Editing a helical minibinder against a hemerythrin domain protein

The target was a hemerythrin domain-containing protein from Sphingomonadaceae. The site lay mostly on its helices, with a short loop at one edge, and mixed nonpolar side chains with charged ones.

Target sequence: MQKYETLITEHDHLDMLAERLSLTVGGRPDVEAAVHARSSLSMALNDHIEREDRRLYDGLIRKRDDGSPAAAALFHESFADLAACWDAYLHDWDADCIGIDWASFAEETVMMMERLRARIAEENGLLYRRALPRGRTPLPSTA

The starting design, a two-helix minibinder of 64 residues: MDEIERLMNEVRRLNRLRDALYAAYLRARRESDSEAPEIYRRYEEAFDEDRRVFAALMDAILRQ

Structure prediction before any mutation:
């Protein structure tokens, strides 16, 4: 299995689904469309997390065996914080709540998507700099 | 070394600030507090700065 290529492809898909959800909540209120777009993202995210070995990023960060363990821990802590926020967001915004306060739901959704997409960009940065050959275009290969 | 430790401390501070402002914004929005737009602006500033400092931290680590 081409581990790094698979992760990049999954990141692109997650980024697209996040943008789709952001666009959906940026339009006129449509609870069914928002729930559907969010469910698609949630399913893809859960699948990605199950396949992603977070120790991979630990290895990419800890390439030098000196002060890097604390930075790796900080990177993992930041992900755990995001995961907790995501769980709270899902809990707070069921279909009934979305219908009652669309404006607050839409704002919180855009904020959550910004955080998710920022994390994806950080992971890609590590993959491109440490796991993939140097270049402008990522290679569809594994090391 | 001192640079990496300094950047890690700054990222921790900004993470906590961003999260506190996020929670404060959600409360202000739900309570219709007139301060909500200002809190949102401060959240965006903390979020953007957190991203910049994290990138600087990764650059410093990856140069090692």
């Amino acid at each position: 299995m081409q581990k790094y290529e698979t992760l990049i492809t999954e990141h692109d898909h997650l980024d697209m689904l996040a943008e789709r959800l952001s666009l959906t909540v940026g339009g006129r209120p449509d609870v069914e469309a928002a729930v559907h777009a969010r469910s698609s993202l949630s399913m893809a995210l859960n699948d990605h997390i199950e396949r992603e070995d977070r120790r991979l990023y630990d290895g990419l960060i800890r390439k030098r065996d000196d002060g890097s363990p604390a930075a790796a821990a900080l990177f993992h802590e930041s992900f755990a914080d995001l995961a907790a926020c995501w769980d709270a967001y899902l809990h707070d915004w069921d279909a009934d709540c979305i219908g009652i306060d669309w404006a607050s739901f839409a704002e919180e959704t855009v904020m959550m998507m910004e955080r998710l997409r920022a994390r994806i960009a950080e992971e890609n940065g590590l993959l491109y700099r440490r796991a993939l050959p140097r270049g402008r275009t990522p290679l569809p290969s594994t090391a | 070394m001192d640079e990496i430790e300094r950047l890690m401390n700054e990222v921790r501070r900004l993470n906590r600030l961003r999260d506190a402002l996020y929670a404060a914004y959600l409360r202000a929005r739900r309570e219709s507090d007139s301060e909500a737009p200002e809190i949102y602006r401060r959240y965006e500033e903390a979020f953007d700065e957190d991203r910049r400092v994290f990138a600087a931290l990764m650059d410093a680590i990856l140069r090692q």

All structures and binding effects here were computed, not measured. Each round edited the parent, the best design up to that point, and was judged against it.

Round 1 made D19E in the binder's first helix, where D19 formed a salt bridge with target R115 and sat close to the like charge of target D81. Computed binding fell sharply. The variant could not be placed reliably, so I can only suggest that a longer acid fits poorly between those opposite charges.

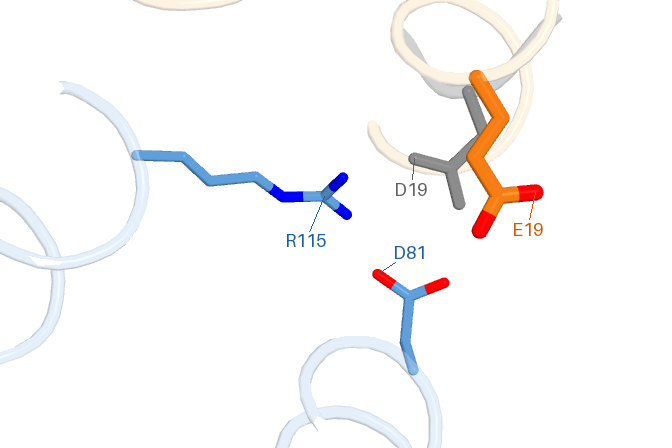
D19E beside target D81 and R115, with the old side chain gray, the new one orange and target residues blue. Throughout, dashed lines are the polar contacts of just the one model drawn; the description keeps to bonds found in a majority of the models.

Round 2, L26R, replaced a first-helix leucine that rested against target E108. This design was predicted to bind better and became the parent. The arginine still lay against E108 and added salt bridges to it and to target D92, so a long, positive side chain probably suits this acidic patch.

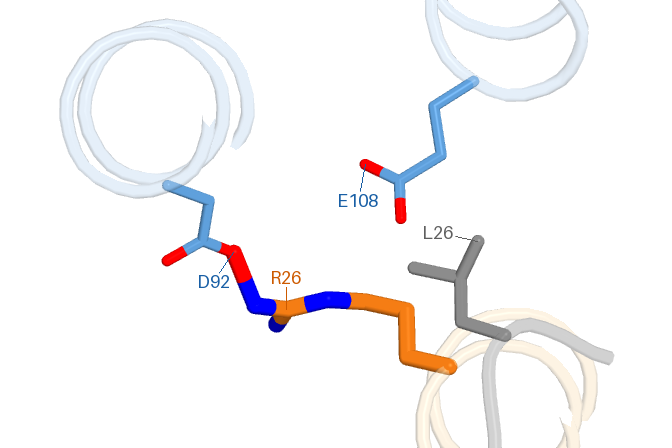
L26R with target D92 and E108.

One turn along, binder R29 now touched target W93 and S104 and paired with E108. Round 3 tried R29L, and the predicted loss was large. No dependable model of the complex emerged, though leucine would lack both the reach and the charge of arginine.

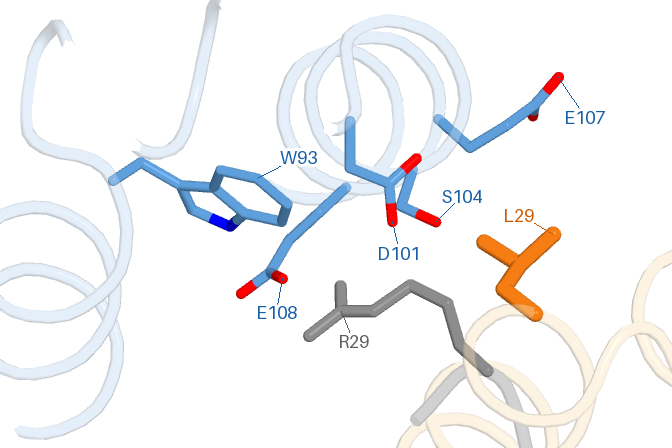
R29L with target W93, D101, S104, E107 and E108.

In round 4, D59E lengthened a second-helix acid that was salt-bridged to target R129. Predicted affinity was essentially unchanged, and the parent kept D59. Glutamate made the same bridge, suggesting that this pairing tolerates either length.

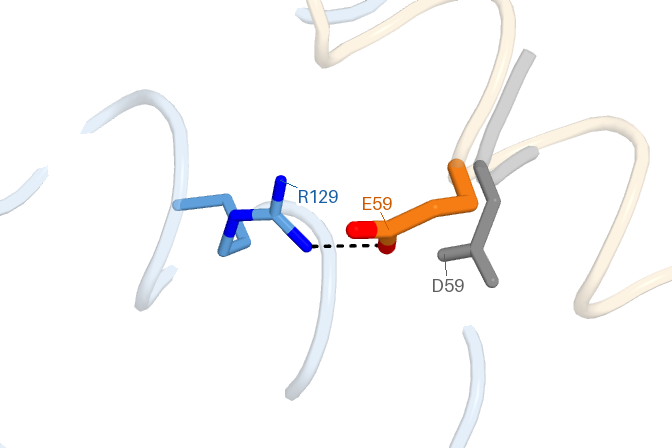
D59E with target R129.

Round 5 made F54Q in the second helix, where the ring lay against target F75 and E122. The variant was predicted to bind far worse. Its position on the target was uncertain, but a polar amide is plausibly a poor substitute for a broad aromatic face.

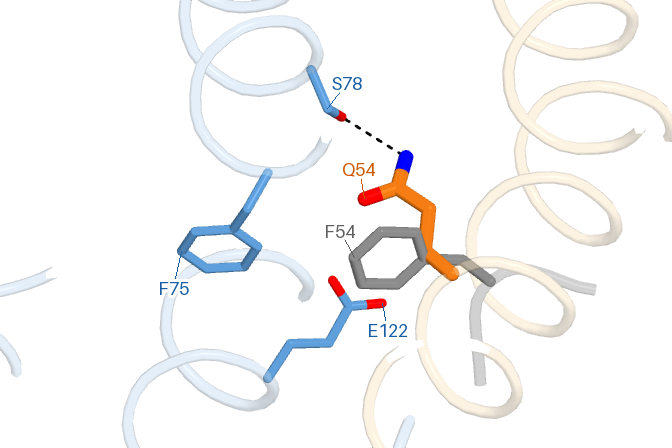
F54Q with target F75, S78 and E122.

Round 6 exchanged that same ring for an aliphatic side chain, F54L. Computed binding again dropped steeply. Leucine reached target F75 but not E122, and although new contacts formed elsewhere, binder D19, Y22 and Y25 lost theirs with target R115, M111 and E107, respectively. Being hydrophobic was apparently not enough here.

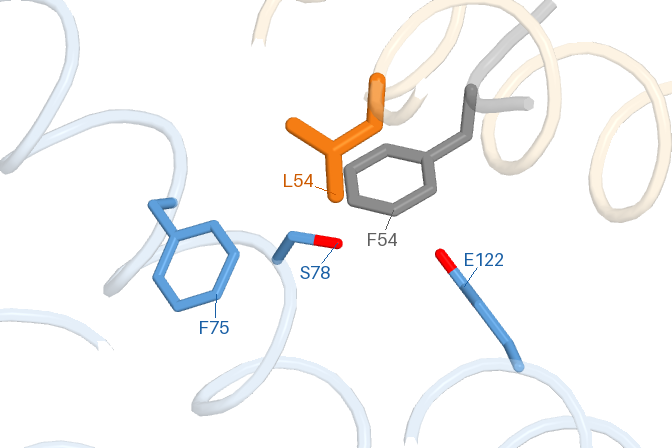
F54L with target F75, S78 and E122.

Round 7, R18H, replaced a first-helix arginine lying near another positive charge, target R115. Predicted affinity was much lower. There was no trustworthy bound structure, and the parent's contacts, which showed only an apparent repulsion, do not explain the result.

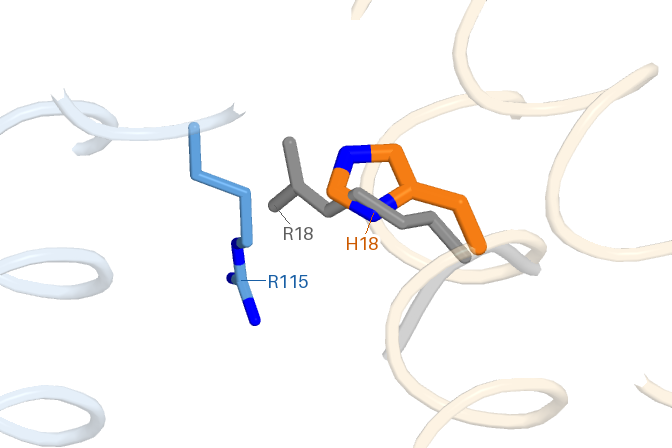
R18H with target R115.

At the binder's N-terminus, M1 only grazed target D65 and G67. Round 8 tested M1A, which left computed binding about level and was not kept. Alanine made no persistent contact, while binder Y22 picked up target M112. The terminal side chain seemed to contribute little.

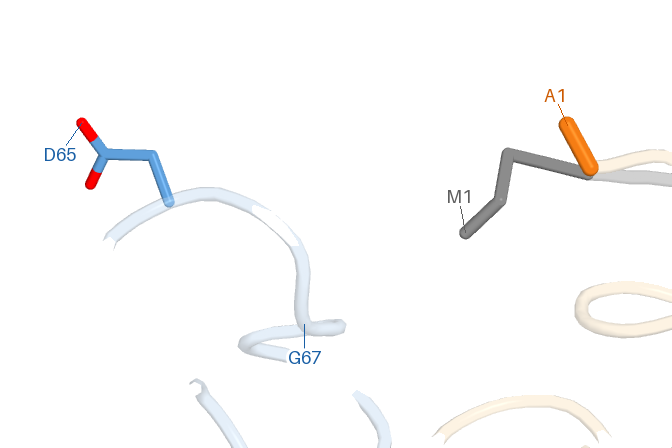
M1A with target D65 and G67.

Round 9 introduced D50R, reversing the charge of a second-helix residue with no lasting hold on the target. The result was a predicted gain, and the edit joined L26R in the parent. Arginine formed a salt bridge with target E122 and a hydrogen bond with S78, while binder R51 came away from target A118. The new charge pair is the likeliest reason.

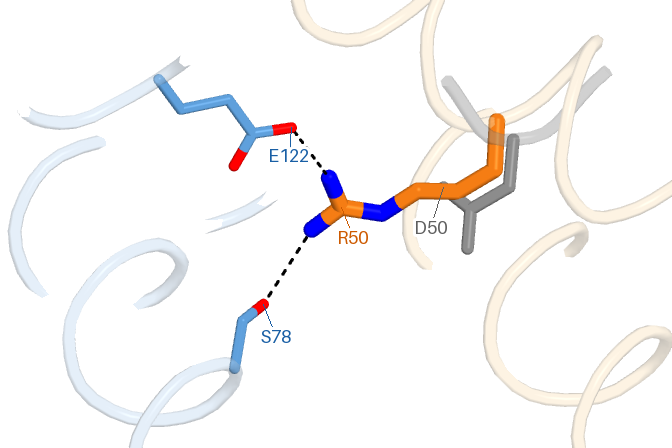
D50R with target S78 and E122.

Binder I61, near the end of the second helix, lightly brushed target I61, S68, A71 and R130. Shortening it in round 10, I61A, was expected to hurt. Alanine brushed the same residues, but binder M8 lost target A71, even as binder R12 gained a bridge to target E77. The isoleucine's bulk may have supported the packing around it.

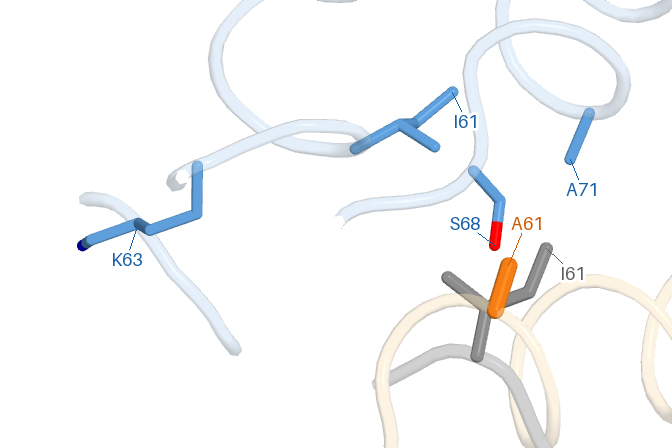
Binder I61A with target I61, K63, S68 and A71.

Round 11 made N15E in the first helix, where asparagine had only faint contact with target L74 and S78. Computed binding went up, and the edit was carried forward. Glutamate took over the hydrogen bond to S78 from binder R50. Binder R12 also engaged target L74 and E77, and binder R18 settled against target R115, so the benefit may have come from better seating of this whole stretch.

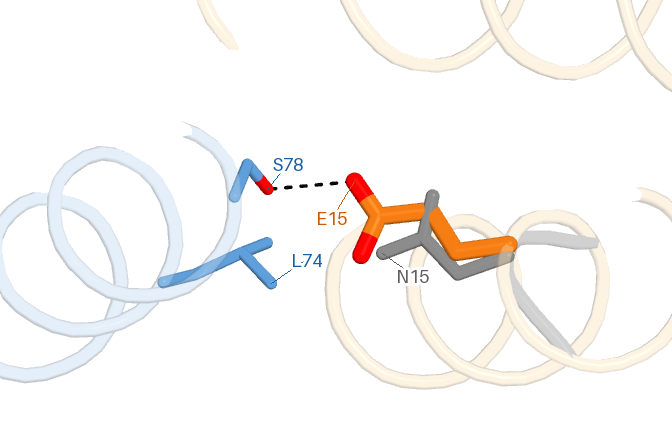
N15E with target L74 and S78.

Round 12, E15K, reversed the charge of the glutamate now bonded to target S78. A large predicted loss followed. Lysine paired with target D81 instead, and binder R18, Y25 and M58 each lost a packing contact. The new salt bridge evidently did not make up for what was given up.

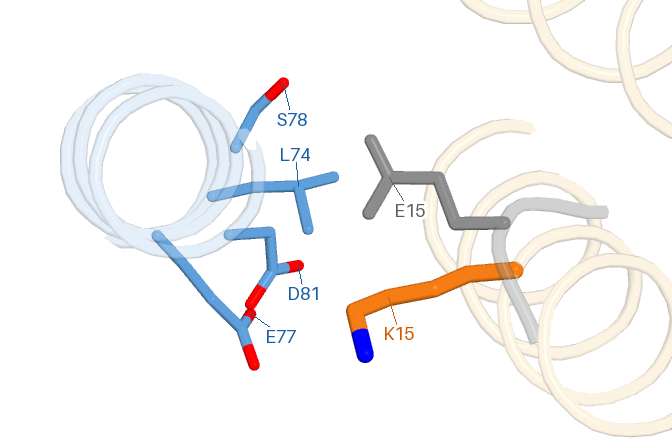
E15K with target L74, E77, S78 and D81.

Round 13 returned to the ring lying on target F75 and E122, with F54R. This variant was predicted to bind much worse, and it found no convincing placement. Although arginine could in principle pair with E122, the position seemed to need aromatic packing more than a complementary charge.

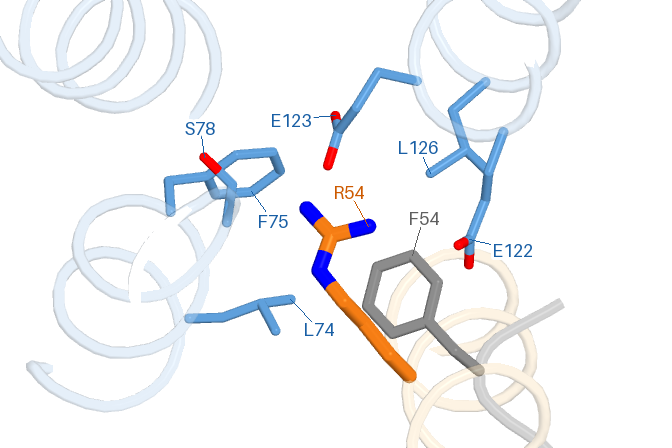
F54R with target L74, F75, S78, E122, E123 and L126.

In round 14, D19P replaced the aspartate bridged to target R115. Computed binding went far down. Proline held no stable contact, and binder M8 and R12 both left target L74, with R12 also losing E77, though binder R50 regained target S78. Besides removing the bridge, proline probably distorted the first helix, since it cannot donate a backbone hydrogen bond.

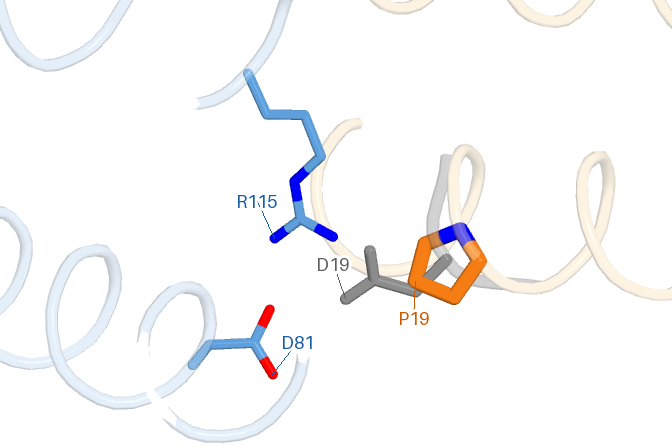
D19P with target D81 and R115.

Round 15 tried E15Y, putting a ring in place of the binder's hydrogen-bond partner for target S78. Predicted affinity was far lower. Tyrosine lay against target D81 and hydrogen-bonded to it. Contacts shifted near the binder's C-terminus, and binder R12 and R18 lost their bridge to target E77 and packing against R115, respectively. Like lysine, tyrosine traded S78 for D81, which may have unsettled its neighbors.

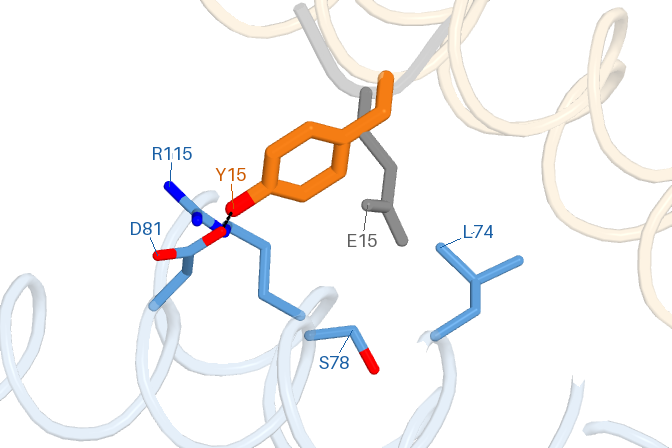
E15Y with target L74, S78, D81 and R115.

Round 16, F47W, enlarged a second-helix ring that sat on target E114, R115 and A118. The design was predicted to bind worse. Tryptophan touched the same residues, while binder M58 lost target I61. Perhaps the larger ring nudged the helix, but the local contacts offer no clear explanation.

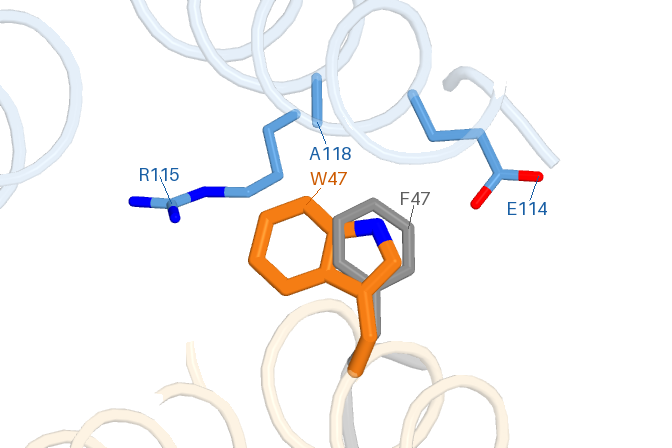
F47W with target E114, R115 and A118.

Round 17 repeated F54L on a parent that now carried R50 and E15, with the phenylalanine still against target F75 and E122. Computed binding went down, though less severely than in round 6. This time leucine kept E122 and lost F75. Binder M58 gained target L126, but binder R18, Y25 and F47 each lost a contact. In both backgrounds, leucine seemed too small to span what the ring covered.

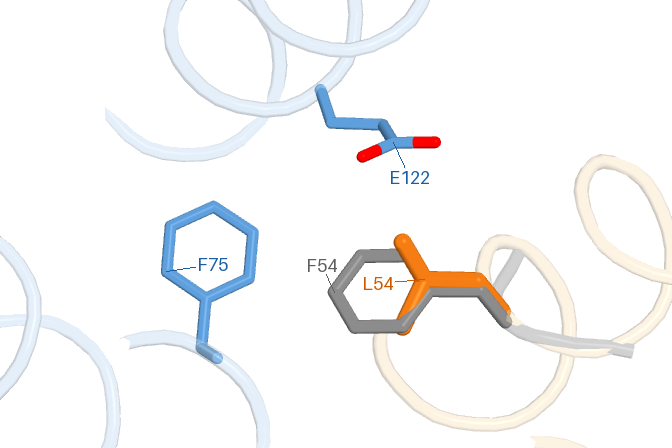
F54L with target F75 and E122.

The best design overall was the parent from round 11, L26R/D50R/N15E. It was predicted to bind far better than the starting design, and its interface was modelled with confidence.

Final sequence: MDEIERLMNEVRRLERLRDALYAAYRRARRESDSEAPEIYRRYEEAFDERRRVFAALMDAILRQ

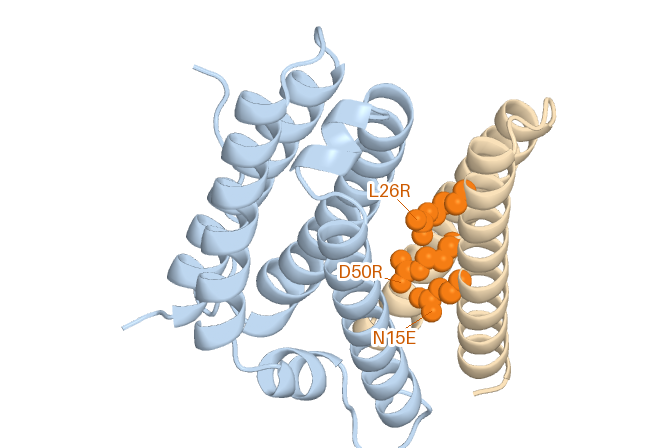
The final complex, with the target pale blue, the binder pale orange and the side chains of L26R/D50R/N15E as orange spheres.

For this target, the predictions favor a nonpolar contact strip flanked by matched charges. In the model, binder M8 and V11 covered target L74, while binder Y22, Y25, Y40 and Y43 gathered around target M111, although none of these was edited. Among the tested positions, phenylalanine was preferred at binder 54, spanning target F75 and E122, and at binder 47, over target A118. Isoleucine was preferred to alanine at binder 61.

Around that strip, the predictions favor arginine at binder 26 for target D92 and E108, arginine at 50 for target E122, and glutamate at 15 for target S78. They also favor keeping binder R18 and R29 and the short acid D19 opposite target R115, whereas either acid served at binder 59. They argue against replacing the ring at 54 with leucine, glutamine or arginine, enlarging it at 47, putting proline or glutamate at 19, or using lysine or tyrosine at 15. They also caution against removing a charged residue merely because a like charge lies nearby.